The starting design is a nanobody that sits against a largely helical surface of MtrA, a bacterial DNA-binding response regulator, using CDR2, CDR3 and part of its framework. All structures here, and every gain or loss in binding, come from computation and have not been checked by experiment.

Target: MNNKLIFIVDDEPAICRLMRILLEDTGYDIKEFHNGAELMEELLHSALPELVLLDIMLPGMNGYDICRFIKNDPALKQIKVLLFSALSENEMKGKAETSGADAYFSKNIELEYLREKIVTAINPQL

Starting nanobody: QVQLQESGGGLVQAGGSLRLSCAASGSDIRNSGVGWYRQAPGKQREFVAISGIGSILYAGSVKGRFTISRDNAKNTVYLQMNSLEPEDTAVYYCNVMRRGGQYWGQGTQVTVSA

In silico complex, binder last:
């Protein structure tokens, strides 16, 4: 029963802490990553998450490229990827859709709405 | 169980090219993640390139200049490095990633002179 993983990828520790608190009652294990290389290493040699919550603006990397890496890899493409960023949803729309992301959100939305979107993405029958 | 041997490092002038090779033995790497990392003196080891089964990701500092590839028949990973800069000077390490662990080579020195 200790089984389902969510990965949070953001270089701002306060954001990672906020997301962990937001999701703590879901029963999912949460693992935090602060750059794309750490994420890629984990995906390639450890357990796979059900969902990656992925910041677009990571140091030295582009979250759209990471999403595309995940979605185009036969071993990883089942993972749901939600992009989020300080950018507006209008600024993200074209690139997020082209990257194959399952959804995308601005960091500026209400927290309860964000939580609802994440929970719905990992279990659409709720 | 996987043993990795890098080769192809050396001294090169800025603007030049090198190709690094990483020969794997002990196990087939066809279904493994592979990568290249580097460590300059006094710095932490940093990511250069990672290849999954069907996808590749580069560090922003090398994108467009470096190309990771592999030859599964030879069980070998390559890093083609073009337009080298003095900031690329480092020990380069090959990495293989699979369920249950990561494996590292001993490293090969690349030195880029001005």
């Amino acid at each position: 029963m200790n089984n389902k993983l969510i990965f949070i990828v953001d270089d701002e520790p306060a954001i990672c802490r906020l997301m962990r608190i937001l999701l703590e009652d879901t029963g999912y294990d949460i693992k935090e990553f602060h750059n794309g290389a750490e994420l890629m290493e984990e995906l390639l040699h450890s357990a796979l998450p059900e969902l990656v919550l992925l910041d677009i603006m990571l140091p030295g990397m582009n979250g759209y490229d990471i999403c595309r890496f995940i979605k185009n890899d036969p071993a990883l493409k089942q993972i749901k990827v939600l992009l989020f960023s300080a950018l507006s949803e209008n600024e993200m729309k074209g690139k997020a859709e082209t990257s194959g992301a399952d959804a995308y959100f601005s960091k500026n939305i209400e927290l309860e709405y964000l939580r609802e979107k994440i929970v719905t993405a990992i279990n659409p029958q709720l | 169980q996987v043993q990795l041997q890098e080769s192809g490092g050396g001294l090169v002038q800025a603007g030049g090219s090198l190709r690094l090779s990483c020969a794997a033995s002990g196990s087939d790497i066809r279904n493994s993640g592979v990568g290249w990392y580097r460590q300059a003196p006094g710095k932490q080891r940093e990511f250069v390139a990672i290849s999954g089964i069907g996808s590749i990701l580069y560090a922003g500092s090398v994108k467009g200049r470096f190309t990771i590839s592999r030859d599964n028949a030879k069980n070998t990973v390559y890093l083609q490095m073009n337009s080298l800069e003095p900031e690329d000077t480092a020990v380069y390490y090959c990495n293989v990633m699979r369920r249950g662990g990561q494996y590292w080579g001993q490293g090969t020195q690349v030195t880029v002179s001005a």

Residues are numbered sequentially along each chain, with no antibody numbering scheme. In CDR2, I50 and L57 cover the target's M40 and F69, while the backbone of I53 and G54 hydrogen-bonds to target D73. In CDR3, M97, R99, G100 and Q102 follow the target from E41 to L48. From the framework, Y37 meets target E41, F47 rests on target A37 and M61, and K63 pairs with target D65. Each step alters the incumbent, the best design so far, and every change is to a nanobody residue.

Problem: What does G52→N/R99→F do to the starting design?

Solution: It is predicted to weaken binding sharply. R99 was hydrogen-bonded to the backbone of target L43 and S46, which a phenylalanine side chain cannot do. The variant has no reliable docking, however, so neither change can be singled out.

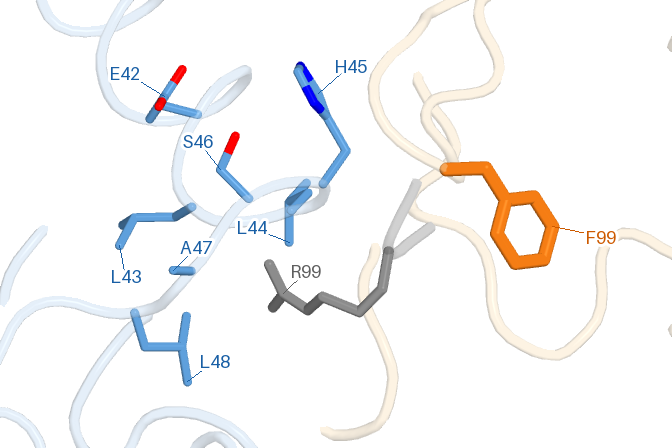
R99→F beside target L43, S46 and L48, with the old side chain gray, the new one orange and target residues blue. In every panel, a dashed line is a polar contact in that particular model; the text goes by what most predictions agree on, which may be fewer bonds.

Problem: How does I53→L/R99→P/G101→A fare?

Solution: By the score it is far inferior, and its placement is uncertain. Both loops are altered: I53 lay against target P74, while R99 and, faintly, G101 touched target H45.

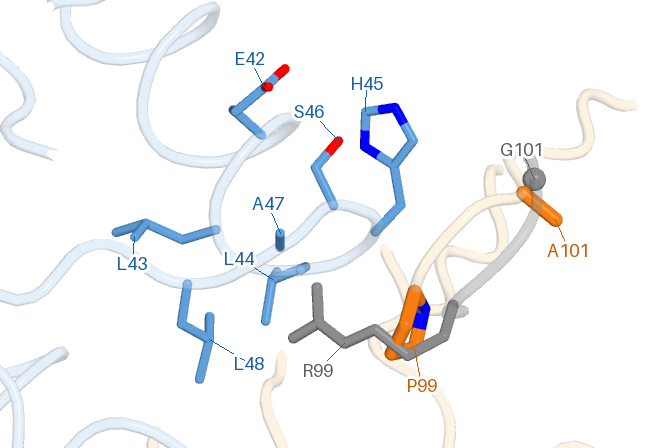
R99→P and G101→A along target residues E42 to L48.

Problem: What about I53→L/R99→D/Q102→S?

Solution: Predicted binding is much weaker, with no dependable complex to inspect. Aspartate cannot donate arginine's hydrogen bonds to the target backbone, and serine may be too short to reach target H45 as Q102 did.

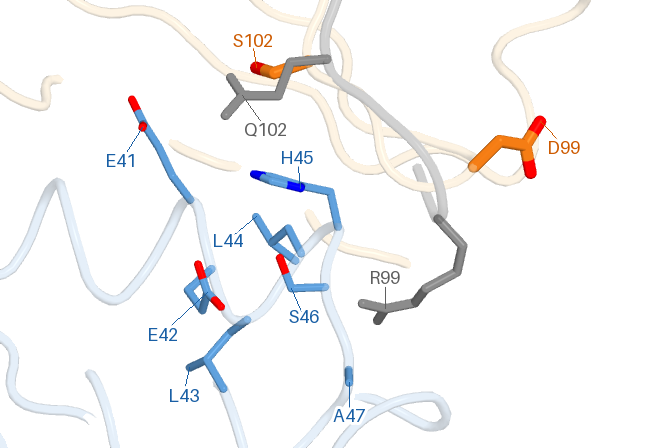
R99→D and Q102→S near target E41, H45 and S46.

Problem: Where does S55→T/R99→L/G101→R lead?

Solution: To a far inferior design by the score. S55 had hydrogen-bonded to the backbone of target F69. Threonine adds a branch there, and leucine removes R99's polar tip, but without a settled docking these are only possible causes.

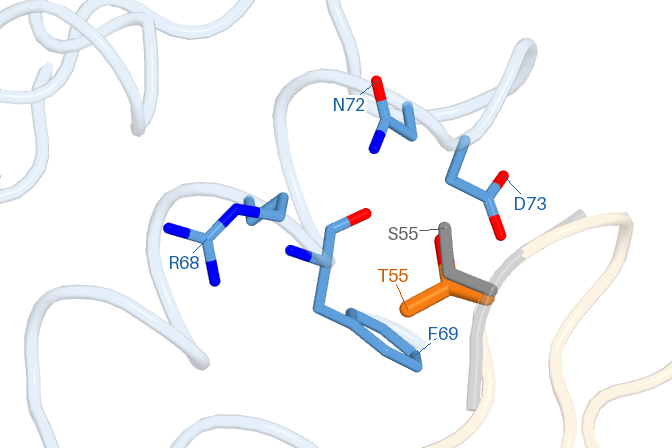
S55→T, overlaid on the earlier design's pose, by target R68, F69, N72 and D73.

Problem: What happens with S55→A/L57→P/R99→H?

Solution: Binding is predicted to weaken greatly, and no clear arrangement emerges. L57 was nestled among target M40, M61, D65 and F69. Proline probably fills that space poorly, though the other changes may also cost hydrogen bonds.

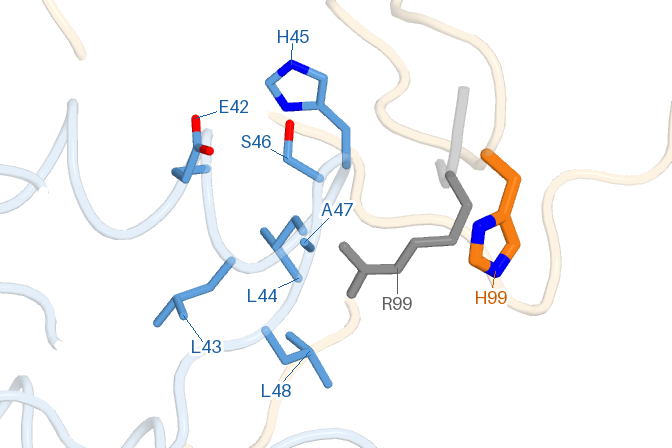
R99→H, superimposed on the earlier design's pose, beside target E42 to L48.

Problem: How does G52→R/Q102→K compare?

Solution: It is predicted to strengthen binding and becomes the incumbent. G52 hardly reached the target, whereas R52 lies against target D73 and forms a salt bridge with it. K102 trades glutamine's hydrogen bond to target H45 for a salt bridge with target E41, while still leaning on the histidine.

Elsewhere, I50 gains contact with target L44, Y37 stops packing against target E41, and I53 and G54 lose their backbone bonds to target D73. Matching the acidic residues with positive charges plausibly outweighs those losses, though the share of each change is unknown.

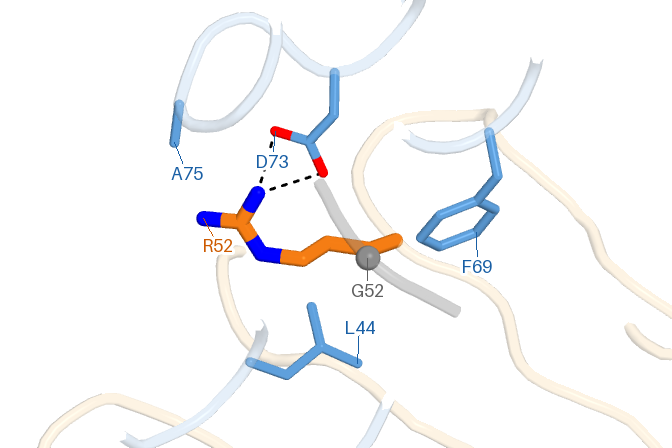
G52→R among target L44, F69, D73 and A75.

Problem: What follows from S55→M/Y58→V/G100→H?

Solution: The result is far inferior by the score and cannot be placed reliably. S55 sat against target F69, while Y58 and G100 only grazed the target. Larger side chains at 55 and 100 may crowd the interface.

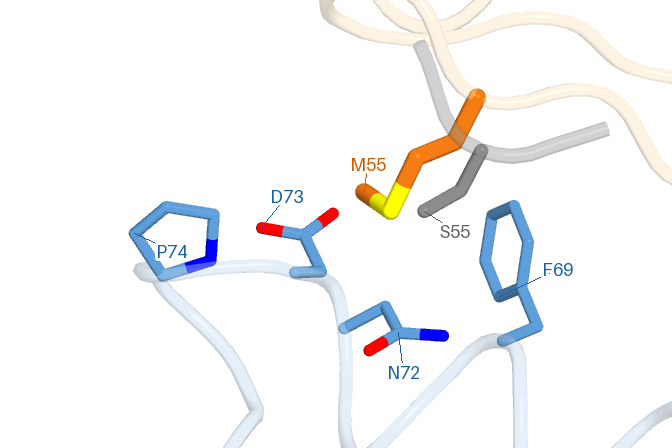
S55→M next to target F69, N72, D73 and P74.

Problem: What is the effect of R99→P/G101→A?

Solution: Predicted binding is essentially unchanged, and the incumbent stays. Proline gives up arginine's hydrogen bonds to target L43 and S46, while the backbone of A101 gains one to target H45, perhaps in compensation. This pair also appeared in the second step, so the loss there may reflect I53→L or the absence of R52 and K102.

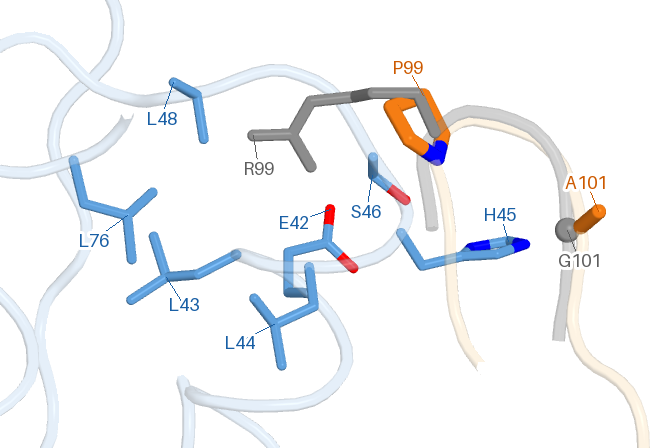
R99→P and G101→A near target L44, H45 and S46.

Problem: How does R52→H/S55→W turn out?

Solution: It is inferior by the score. Both new residues touch target L44 and hydrogen-bond to target D73, and tryptophan also covers target M40 and F69. Yet the salt bridge at 52 disappears, I50 loses target L44 and F69, and I53 loses target P74. The rings seem to gain their contacts at their neighbors' expense.

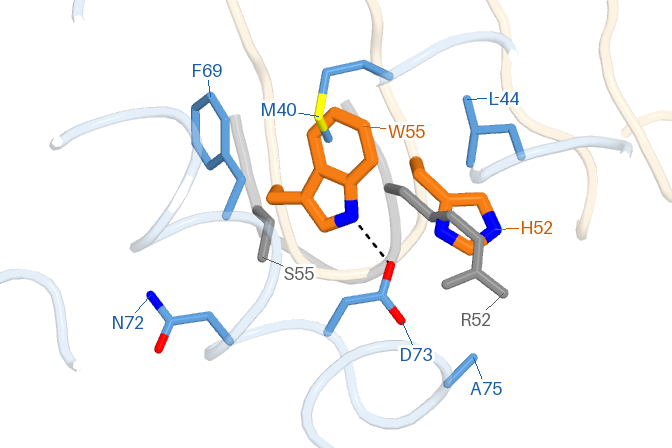
S55→W and R52→H with target M40, L44, F69 and D73.

Problem: What comes of S55→V/I56→L/L57→M?

Solution: A large drop in predicted binding, with no trustworthy docking. All these positions bordered target F69, though I56 only just. The new side chains are all hydrophobic, which suggests that this patch needs a particular shape as well as a nonpolar partner.

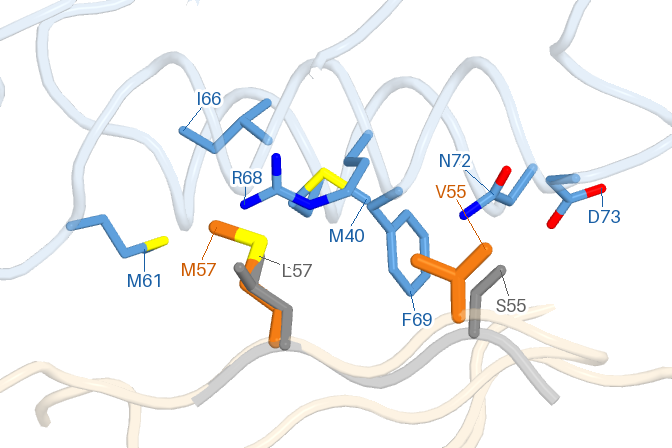
L57→M and S55→V, placed on the earlier design's pose, near target M40, M61 and F69.

Problem: And L57→F/Y58→N/R99→N?

Solution: This set is predicted to weaken binding severely, and the complex is unresolved. A rigid ring may not fit where L57 met target M40, M61, D65, I66 and F69, and asparagine lacks the reach of R99.

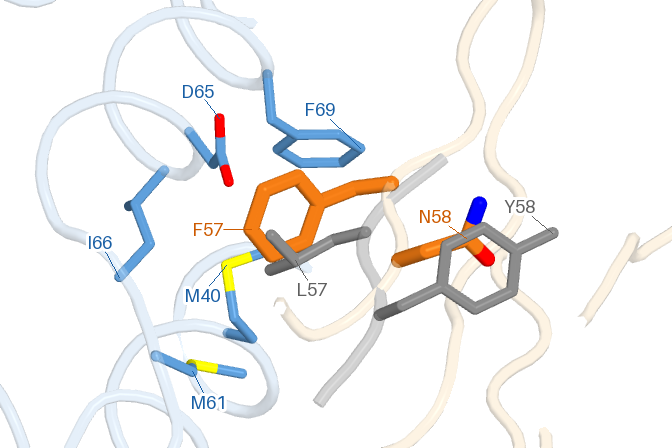
L57→F and Y58→N facing target M40, M61, D65, I66 and F69.

Problem: What does G33→F/L57→N bring?

Solution: The design is far inferior by the score and has no convincing placement. Asparagine puts a polar amide into leucine's mostly hydrophobic site, while phenylalanine adds bulk where G33 just brushed target L44. Either could be responsible.

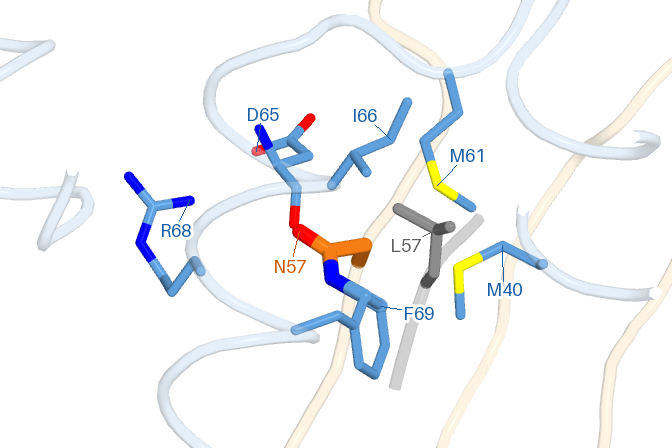
L57→N beside target M40, M61, I66 and F69.

Problem: How does R52→K/S55→R measure up?

Solution: Predicted binding falls steeply. K52 keeps a salt bridge to target D73 and touches target L44, while R55 rests on target F69 and bonds to the backbone of target N72. I53 loses target P74, but Y37 regains its packing against target E41. These contacts do not explain so large a loss.

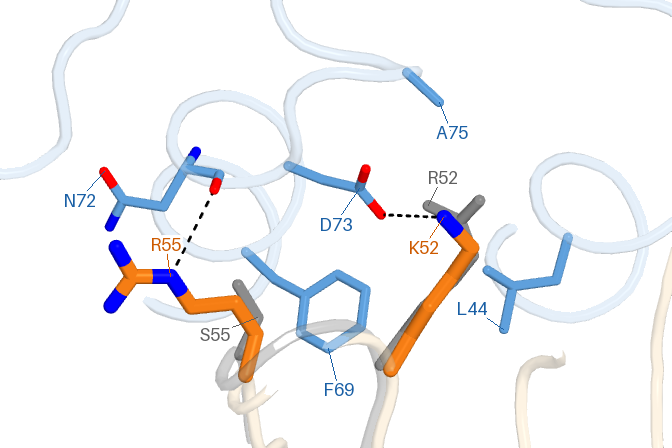
S55→R and R52→K with target L44, F69, N72 and D73.

Problem: What results from L57→G/Y58→I/G101→R?

Solution: Binding is expected to be much weaker, and the docking is unclear. Glycine removes the side chain that filled the space by target M40 and F69, a plausible cost, though the accompanying changes may contribute.

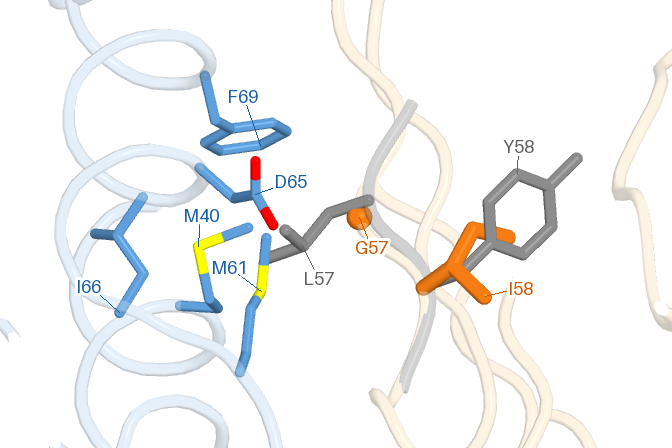
L57→G and Y58→I near target M40, M61 and F69.

Problem: Where does G33→L/R52→N/S55→H land?

Solution: It is far inferior by the score, without a credible bound arrangement. Neutral asparagine cannot keep R52's salt bridge to target D73, and the other changes add bulk near target L44 and F69.

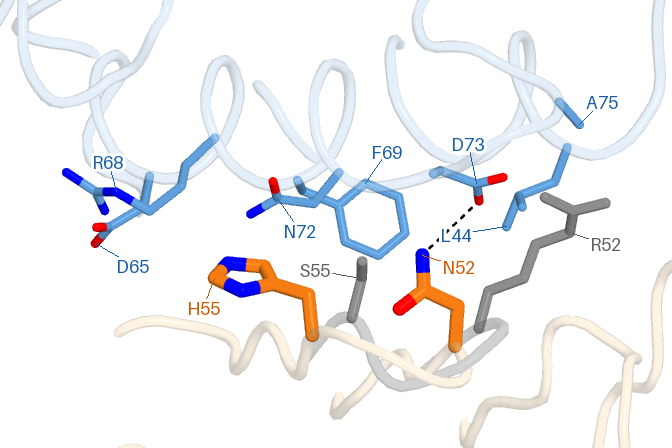
S55→H and R52→N among target L44, F69, N72 and D73.

Problem: What does I53→G/R99→P/K102→Q do?

Solution: It is predicted to weaken binding greatly, and its contacts cannot be read with confidence. Returning to glutamine removes the charge that paired with target E41, and glycine removes the side chain beside target P74. Since P99 was tolerated alongside A101, those changes are the likelier causes.

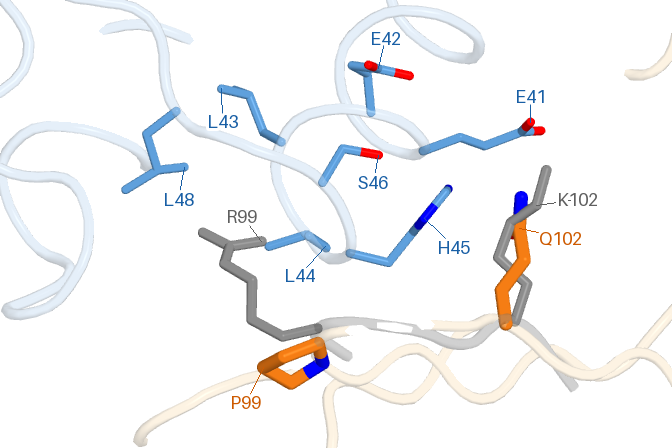
R99→P and K102→Q by target E41, H45 and S46.

Problem: What happens with R30→I/G54→D/M97→L?

Solution: The variant is superior by the score and takes over as the incumbent. L97 lies against target E41 and L44, just as methionine did. Positions 30 and 54 make no lasting target contact before or after, and I53 loses its contact with target P74. Leucine may fit more snugly, or the other changes may shape the loops, but the contacts leave the gain unexplained.

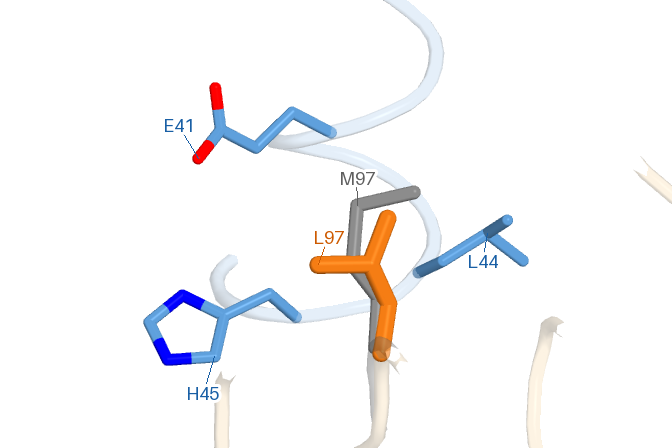
M97→L against target E41, L44 and H45.

Problem: How does R99→Q/K102→L fare?

Solution: Predicted binding weakens sharply. L102 still touches target H45 but has no salt bridge to target E41. Q99 keeps the bond to the backbone of target S46, losing the one to target L43 along with arginine's packing. In CDR2, S55 also loses hydrogen bonds to the backbone of target N72 and D73, so the effect appears to spread across the interface.

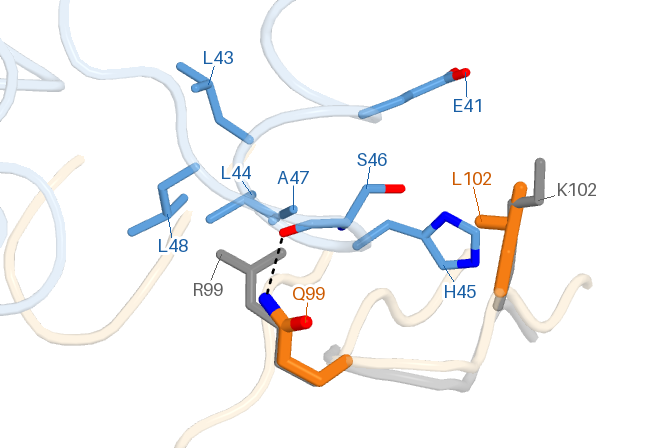
R99→Q and K102→L near target E41, L43, H45 and S46.

Problem: What does R99→P/G101→A do on this incumbent?

Solution: The score is about level, so the pair is not adopted. P99 only skims target L44 and H45, but the backbones of G100 and A101 both hydrogen-bond to that histidine. R52 shifts its packing from target D73 to target L44. Again, backbone bonds may make up for the missing arginine.

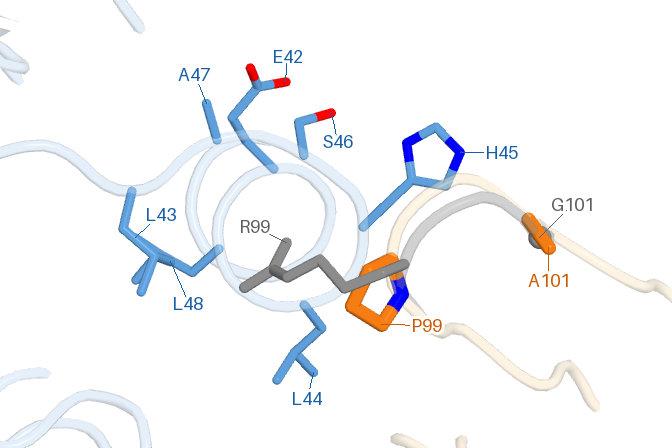
R99→P and G101→A alongside target E42 to L48.

The best design overall carries R30→I/G52→R/G54→D/M97→L/Q102→K. It is far superior to the start by the score, and its interface is predicted with confidence.

Final nanobody: QVQLQESGGGLVQAGGSLRLSCAASGSDIINSGVGWYRQAPGKQREFVAISRIDSILYAGSVKGRFTISRDNAKNTVYLQMNSLEPEDTAVYYCNVLRRGGKYWGQGTQVTVSA

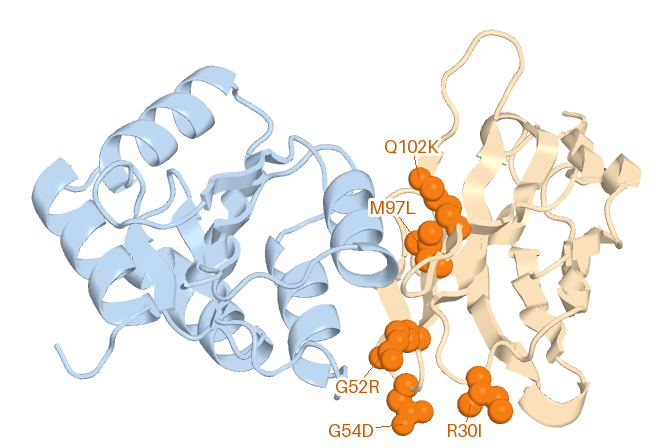
The whole final complex, with the target pale blue, the nanobody pale orange and side chains that differ from the start as orange spheres.

Against MtrA, the predictions favor a hydrophobic center flanked by positive charges. The nanobody's F47, I50, L57 and L97 cover the nonpolar surface that includes target M40, L44, M61, I66 and F69. Around it, R52 pairs with target D73, K102 with target E41, and K63 with target D65. Every variant that gave up R52 or K102 was inferior, even one with lysine at 52, although each carried other changes.

The predictions also favor hydrogen bonds to the target's backbone. A small serine at 55 reaches target F69, N72 and D73, and framework G60 bonds to the target's own G60. R99 reaches target L43 and S46, though proline there with alanine at 101 does about as well once R52 and K102 are present.

The things to avoid are removing the charges at 52 and 102, enlarging S55, and replacing L57, even with another hydrophobic residue. Those changes were only ever tried in combinations, but each time they came with weaker predicted binding.